# Side-chain replacements in a nanobody against a SnoaL-like protein

The nanobody covered a helical stretch and a neighbouring proline-rich loop on a SnoaL-like domain-containing protein from Burkholderiaceae. This surface combined small and nonpolar side chains with several positively charged ones. Nothing was measured experimentally; all structures and binding effects were computational predictions.

Target sequence: MTLDEFTALHEISQTKYRYLRAVDTQDWELLRSCFTDDASVWYNQGKFTAEGPDNIIARLKAWFLPVVYSSHIALQPEIELTGPDTAKGTWRLQDIVHFKGPVPDPVRNLTGGEEITGAGYYYDDYRCVNGQWKIARTGYVRLFEQIARRAGRGDVEVKGVDERGVIKAA

Starting nanobody sequence: QVQLVESGGGLVRTGGSLRLSCAASGSTLSNYVVKWYRQAPGLQREWIATILPDGDAAYASSVEGRFTGSRENEETVYLYLNNLEPEDTAVYYCEVVDKDTFESYWGQGTQVTVSS

The predicted pose of the binder on its target:
Amino acid sequence: MTLDEFTALHEISQTKYRYLRAVDTQDWELLRSCFTDDASVWYNQGKFTAEGPDNIIARLKAWFLPVVYSSHIALQPEIELTGPDTAKGTWRLQDIVHFKGPVPDPVRNLTGGEEITGAGYYYDDYRCVNGQWKIARTGYVRLFEQIARRAGRGDVEVKGVDERGVIKAA
Amino acid sequence: QVQLVESGGGLVRTGGSLRLSCAASGSTLSNYVVKWYRQAPGLQREWIATILPDGDAAYASSVEGRFTGSRENEETVYLYLNNLEPEDTAVYYCEVVDKDTFESYWGQGTQVTVSS
């Protein structure tokens, strides 16, 4: 493995980490910067697909509108350089998402107050564009998920904390 | 109480254009996500576009590049239909979803018919 190949593996991982942080902080400009201009997504076994970064961002904005807090963690990457400017990656996915309202996702029937936890795998295609490794295609499959519904579960509170340490109102 | 009215449908030849409107009586749409759907006879309702409060929009692949959503004022959201094909023949519906409460409201639909 050359130094250039090792550097590419590192930069690909950095792009994936920025992508996940952008999702969890709802930083849509950062999220867009992670994609190639022709990027596509296929989330949740292909039940959510979008072509092009503008379309991807708008669909995710709509989906995340009722999301109070989320944490998406990808670990244990298996990255293959498939050419000088191309790569594939498989990542273990773990996530937790808290909702205050319904989402445009009829499969899960989310109405608000739910918590989803789950695990699965990301399958990504990467491309180097002007010296920067970006996501050309990303999608995931879930192995399982757990949905905690609000009814009968009034003893759990979820609170955010800002950068000053002040607990945010829900 | 929000009531929605879609309008702007009609009969048009292949290659033609229409402008659909989704308007609320008694309220503005500035705080709403506006979604467009269509339903052809005998088929399931199909999502085709979402226009966010900030004006960003997402489209189904079947209409991307031909249809454009627009927020030109606070009361009405438009869907411009260009390069229409017979397969675009359907009743077009808008749904609005309040971005803070997530309450949703539907219009009654407007017919679009594209002749060859």

Residues were numbered sequentially along each chain, without an antibody numbering scheme. In the starting model, the binder's second complementarity-determining region (CDR2) lay along the helix. Binder Leu52 rested on target Ala58, Lys61 and Ala62, while binder Asp54 and Asp56 formed salt bridges with that lysine. In CDR3, binder Phe102 lay against target Leu65, Pro66 and the loop from Lys100 to Pro102. Each candidate was built from, and compared with, the best design so far, termed the parent sequence.

## 1. Binder positions 52 and 102

Modelling leucine 52 to arginine with phenylalanine 102 to valine suggested much poorer binding. No reliable complex emerged. Arginine would bring a positive charge close to target Lys61, and valine would cover less of target Leu65 and Pro66 than the ring had. Either could have been responsible.

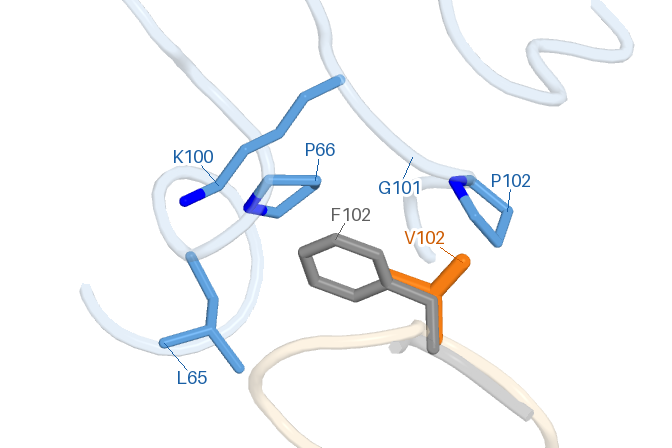
Phenylalanine 102 to valine, overlaid on the parent pose near target Leu65, Pro66 and Pro102, with the old side chain gray, the new one orange and target residues blue. The close-ups each come from a single predicted structure, whose polar contacts are dashed; only those that persist from model to model count as bonds in the text.

## 2. Binder position 102

When phenylalanine 102 to methionine was applied, predicted binding weakened sharply, and the binder could not be placed with confidence. Methionine is nonpolar but flexible, so this single replacement suggested that hydrophobicity alone was insufficient against target Leu65, Pro66 and the adjoining loop.

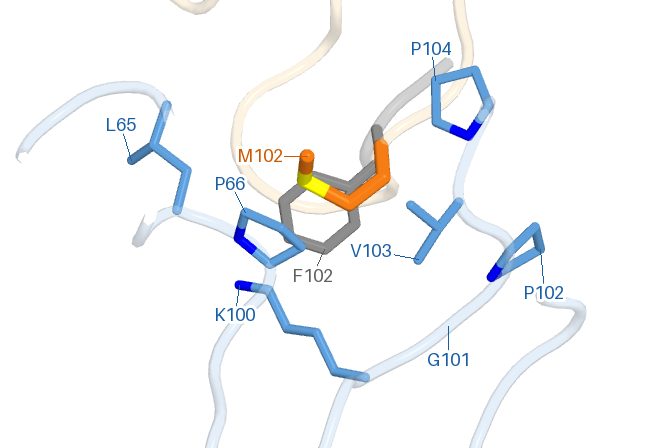
Phenylalanine 102 to methionine, with target Leu65, Pro66 and Lys100 through Pro104.

## 3. Binder positions 33 and 59

Introducing valine 33 to glutamine and tyrosine 59 to arginine raised predicted binding. In CDR1, valine had only grazed target Leu65, whereas the longer glutamine settled against it. Binder Arg59 kept the hydrogen bond to target Asn55, which used the binder's backbone. The added packing was a plausible cause, although neither replacement was isolated. Both entered the parent sequence.

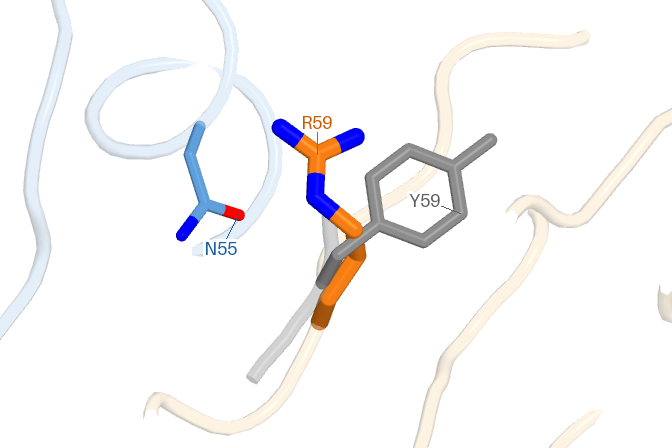
Tyrosine 59 to arginine, beside target Asn55.

## 4. Binder positions 52, 53 and 54

Under leucine 52 to asparagine, proline 53 to aspartate and aspartate 54 to glutamate, computed affinity fell steeply. The model gave no dependable arrangement. Asparagine put a polar group where leucine had covered target Ala58 and Ala62, and glutamate lengthened a partner of target Lys61. Binder Pro53 had made no consistent contact but may have shaped CDR2.

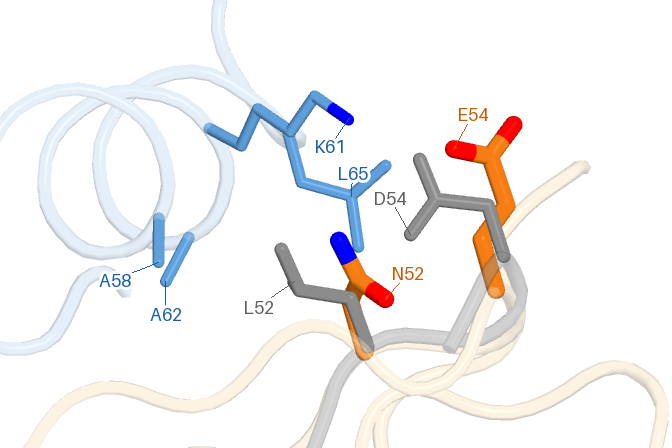
Leucine 52 to asparagine and aspartate 54 to glutamate, with target Ala58, Lys61, Ala62 and Leu65.

## 5. Binder positions 58 and 102

Alanine 58 to leucine with phenylalanine 102 to tyrosine merited attention because it severely impaired predicted binding. The binder's placement became uncertain. Leucine may have crowded target Ala58 and Arg59, while tyrosine added a hydroxyl to a largely nonpolar contact.

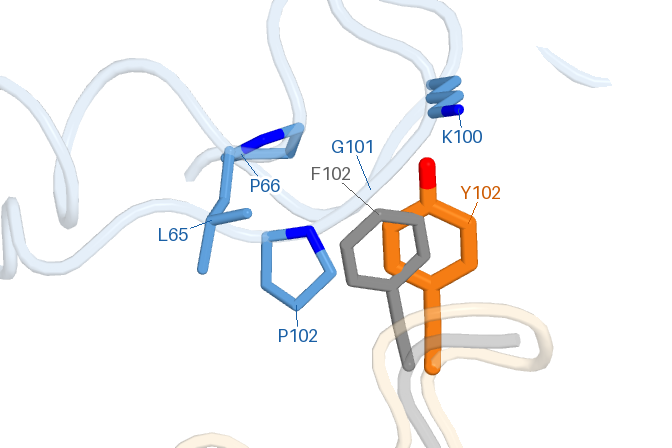
Phenylalanine 102 to tyrosine, overlaid on the parent pose near target Leu65, Pro66 and Lys100 through Pro102.

## 6. Binder positions 52 and 54

The outcome of leucine 52 to glutamine and aspartate 54 to tyrosine was a large predicted loss of binding. No trustworthy complex was available to inspect. Judging from the parent's contacts, the pair probably compromised both the nonpolar packing on the helix and a salt bridge to target Lys61.

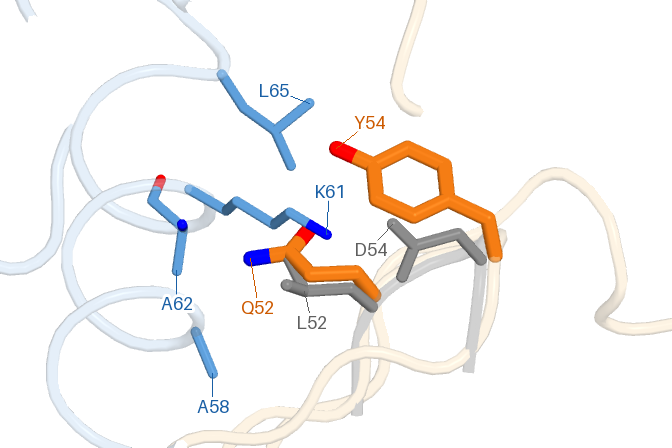
Leucine 52 to glutamine and aspartate 54 to tyrosine, overlaid on the parent pose near target Ala58, Lys61 and Ala62.

## 7. Binder positions 54, 56 and 102

Modelling aspartate 54 to asparagine, aspartate 56 to tyrosine and phenylalanine 102 to glycine suggested far poorer binding, with no well-defined complex. The candidate lacked both negative charges that had paired with target Lys61, as well as the ring that had covered target Leu65 and Pro66. These effects could not be separated.

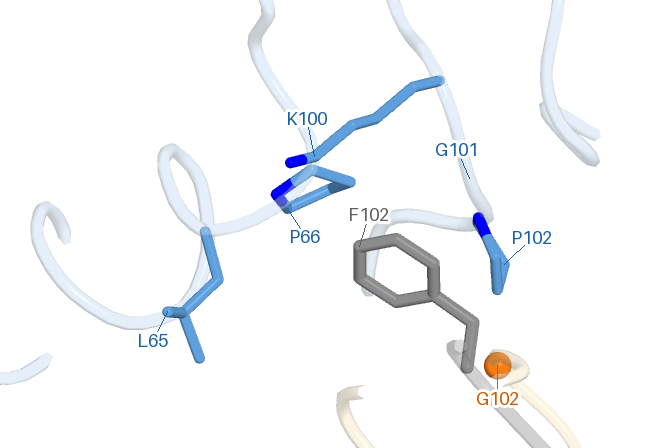
Phenylalanine 102 to glycine, overlaid on the parent pose near target Leu65, Pro66 and Pro102.

## 8. Binder position 35

When lysine 35 to arginine was applied, predicted binding strengthened. Lysine had only brushed target Pro104. Arginine hydrogen-bonded to the backbone of target Pro102 and lay against Val103 and Pro104, probably because its broad guanidinium group could both donate to a carbonyl and pack on the loop.

Binder Gln33 also gained packing and a hydrogen bond to the backbone of target Ala62, and binder Tyr37 reached target Pro104, although binder Phe102 lost contact with target Pro102. The replacement was carried forward.

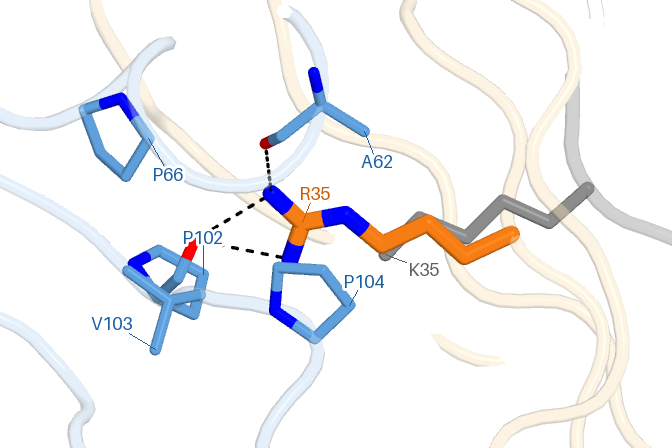
Lysine 35 to arginine, with target Pro102, Val103 and Pro104.

## 9. Binder positions 35 and 57

Introducing arginine 35 to tyrosine and alanine 57 to leucine greatly lowered predicted binding. Tyrosine still met target Pro104 but lacked the hydrogen bond to Pro102 and the packing on Val103. Binder Tyr37 also lost a contact with target Pro106. Position 57 remained marginal to the interface, so a looser hold on the loop was a possible cause.

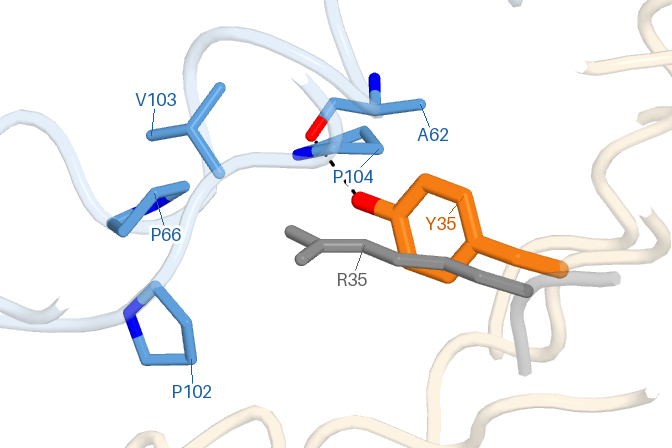
Arginine 35 to tyrosine, with target Pro102, Val103 and Pro104.

## 10. Binder positions 35, 56 and 59

Under arginine 35 to asparagine, aspartate 56 to glutamate and arginine 59 to tryptophan, computed affinity rose. Glutamate, one methylene longer, kept the salt bridge to target Lys61 and added packing against it. Binder Glu95 gained contact with target Pro102. Position 59 only skimmed target Asn55 and Arg59, both before and after.

Asparagine retained just the contact with target Pro104. Binder Tyr37 left target Pro104 and Pro106, and binder Ser61 lost a hydrogen bond to target Thr49, so the contacts explained the gain only partly. All three replacements entered the parent sequence.

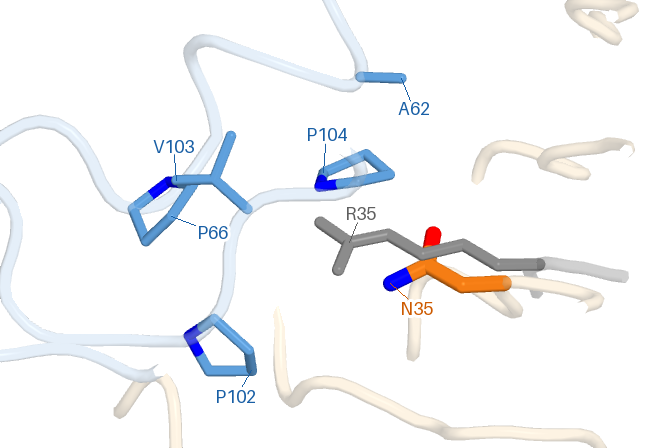
Arginine 35 to asparagine, with target Pro102, Val103 and Pro104.

## 11. Binder positions 35, 59 and 99

Asparagine 35 to lysine, tryptophan 59 to tyrosine and lysine 99 to threonine were informative because together they strongly impaired predicted binding. Binder Tyr59 bonded through its backbone to target Asn55, and binder Thr99 met target Leu65. However, binder Lys35 had no stable partner, and binder Trp47, Thr50 and Glu95 lost target Pro104, Ala62 and Pro102, respectively. The losses, mostly along the loop, apparently outweighed the gains.

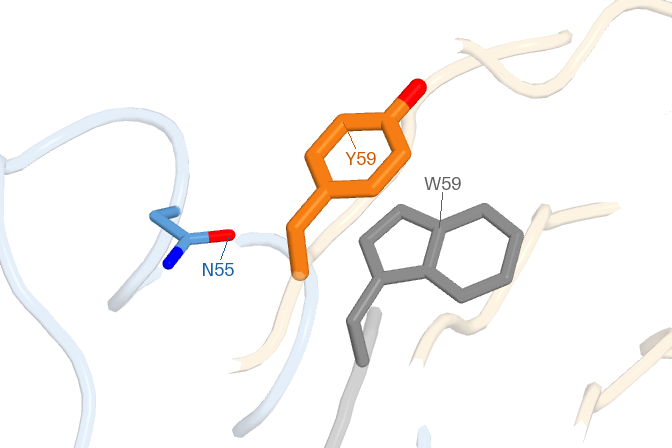
Tryptophan 59 to tyrosine, beside target Asn55.

## 12. Binder positions 56, 58 and 99

The outcome of glutamate 56 to aspartate, alanine 58 to leucine and lysine 99 to leucine was a large loss of computed binding, without a credible docked structure. Aspartate 56 had been accommodated in earlier parents, and binder Lys99 had scarcely reached target Leu65. Crowding at binder position 58 was therefore suspected, as in candidate 5, but not isolated.

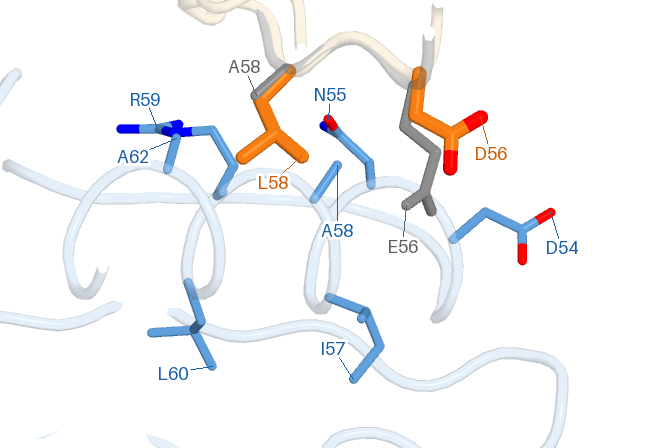
Alanine 58 to leucine and glutamate 56 to aspartate, overlaid on the parent pose near target Asn55, Ala58 and Arg59.

## 13. Binder position 58

Modelling alanine 58 to serine suggested much poorer binding. Serine preserved the packing on target Ala58 and Arg59 and added hydrogen bonds to the side chain and backbone of target Asn55. Yet binder Trp47, Glu95 and Val97 lost target Pro104, Pro102 and Leu65, respectively. Accommodating a single hydroxyl against the helix appeared to cost more in packing elsewhere than its hydrogen bonds returned.

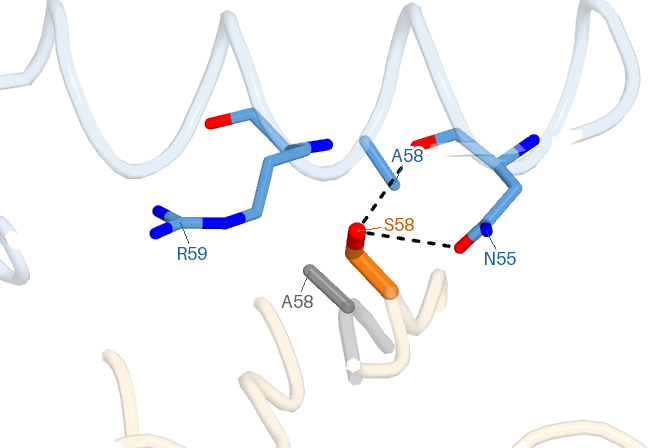
Alanine 58 to serine, with target Asn55, Ala58 and Arg59.

## 14. Binder positions 57 and 102

When alanine 57 to glycine and phenylalanine 102 to tryptophan were applied, predicted binding weakened greatly. Tryptophan kept the ring's contacts and added target Gly101, while binder Ser61 regained its bond to target Thr49. However, binder Trp47, Glu95 and Val97 lost the same contacts as in candidate 13. The larger ring may have propped the surfaces apart, or glycine may have loosened CDR2.

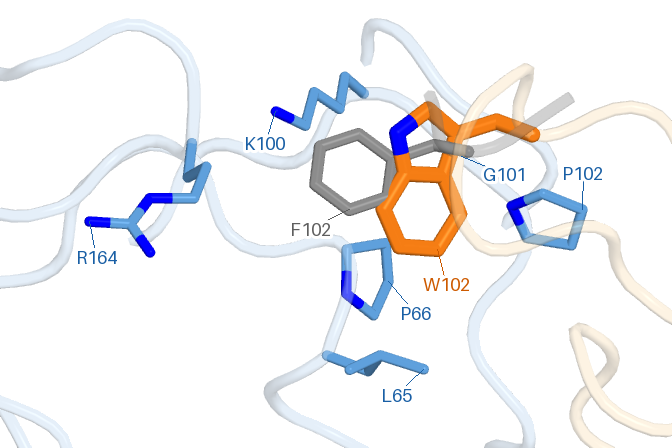
Phenylalanine 102 to tryptophan, with target Leu65, Pro66, Lys100 and Gly101.

## 15. Binder positions 33, 52 and 97

Introducing glutamine 33 to arginine, leucine 52 to methionine and valine 97 to isoleucine sharply lowered predicted binding and left the complex unresolved. The original side chains had fitted around target Ala62 and Leu65, with valine also touching target Pro102. Longer or bulkier replacements may have overfilled this region.

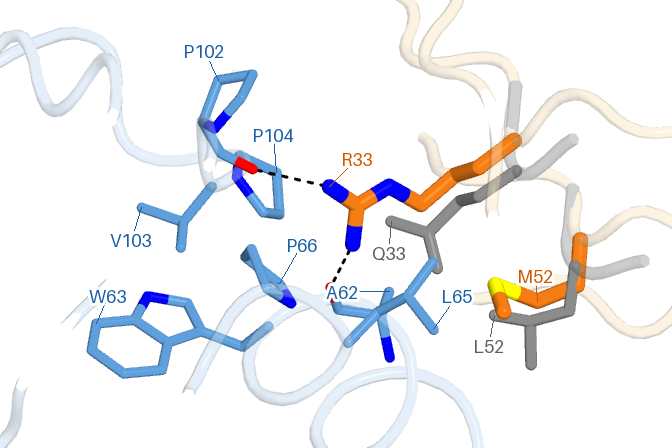
Glutamine 33 to arginine and leucine 52 to methionine, with target Ala62, Trp63, Leu65 and Pro66.

## 16. Binder positions 54 and 100

Under aspartate 54 to serine and aspartate 100 to glutamate, computed affinity went down, though less steeply than in the preceding candidates. Serine lost the salt bridge to target Lys61 and found no lasting substitute. Neither acid at binder position 100 engaged the target consistently, making the missing charge pair the likelier cause.

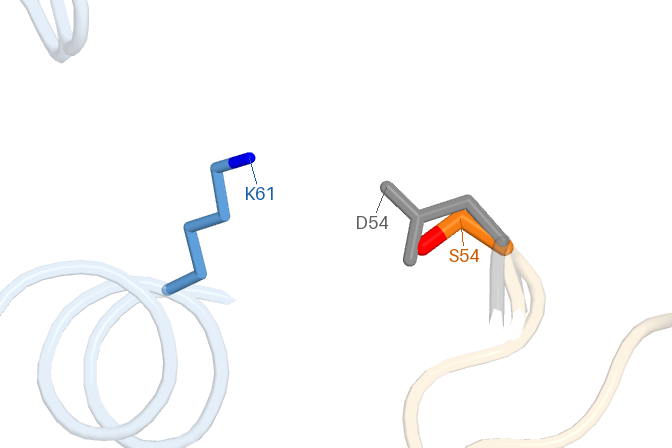
Aspartate 54 to serine, beside target Lys61.

## 17. Binder positions 56, 58 and 97

Glutamate 56 to aspartate, alanine 58 to glutamate and valine 97 to isoleucine deserved a look because they heavily impaired predicted binding. No reliable placement was found. An acid at binder position 58 might have seemed a match for target Arg59, but the result was consistent with limited room there. The other two replacements could also have contributed.

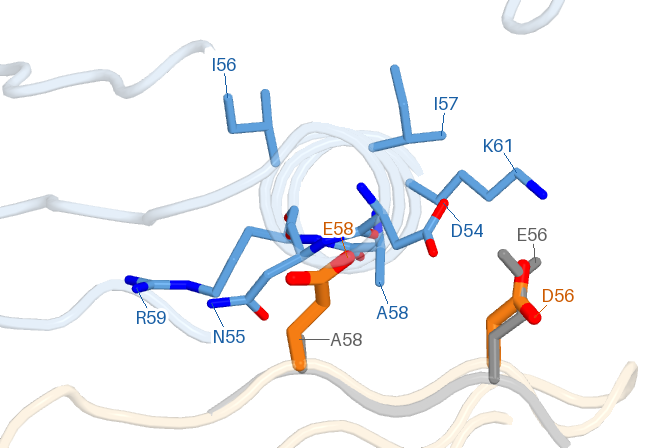
Alanine 58 to glutamate and glutamate 56 to aspartate, overlaid on the parent pose near target Ala58, Arg59 and Lys61.

## 18. Binder positions 33 and 100

The outcome of glutamine 33 to valine and aspartate 100 to glutamate was a large predicted loss of binding. Valine could not hydrogen-bond to the backbone of target Ala62 and hardly reached Ala62 or Leu65. The binder shifted, gaining contacts with target Glu51, Asn55 and Ala58, while binder Asn35 and Trp47 lost target Pro104 and binder Thr50 lost target Ala62. Position 100 again made no regular contact, which pointed to the loss of glutamine.

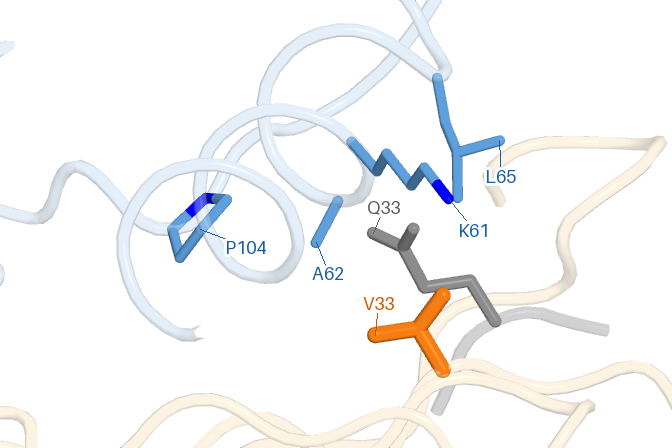
Glutamine 33 to valine, with target Lys61, Ala62, Leu65 and Pro104.

## Final design and target preferences

Candidate 10 was the best design overall, with a confidently modelled interface and far better predicted binding than the start. Its net replacements were valine 33 to glutamine, lysine 35 to asparagine, aspartate 56 to glutamate and tyrosine 59 to tryptophan.

Final nanobody sequence: QVQLVESGGGLVRTGGSLRLSCAASGSTLSNYQVNWYRQAPGLQREWIATILPDGEAAWASSVEGRFTGSRENEETVYLYLNNLEPEDTAVYYCEVVDKDTFESYWGQGTQVTVSS

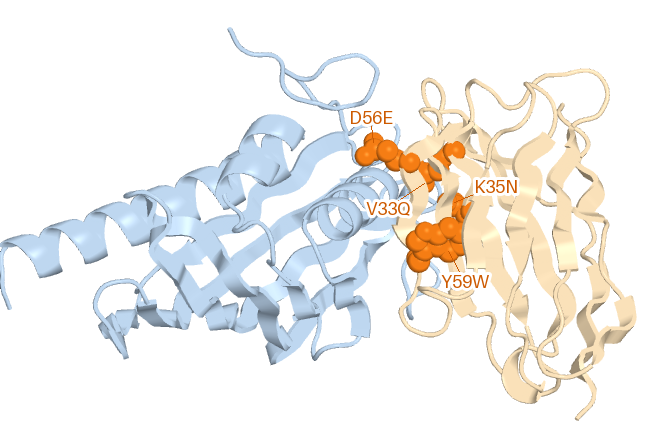
The final complex, with the target pale blue, the binder pale orange and side chains that differ from the start as orange spheres.

Along the helix, the predictions favored leucine at binder position 52 over target Ala58 and Ala62, alanine at binder position 58, and acids at binder positions 54 and 56 paired with target Lys61. At binder position 33 they favored glutamine, which reached both target Leu65 and the backbone of Ala62.

Toward the loop, they favored phenylalanine at binder position 102 against target Leu65, Pro66 and Lys100, supported by binder Trp47 on target Pro104 and binder Glu95 and Val97 on target Pro102. Binder position 35 was served by arginine or, alongside Glu56 and Trp59, by asparagine.

The predictions disfavored enlarging binder Ala58, replacing its Leu52 or Phe102, or removing the acids around target Lys61, although much of this evidence came from combined replacements. They also disfavored new hydrogen bonds at target Asn55 when these came at the expense of packing on the proline-rich loop.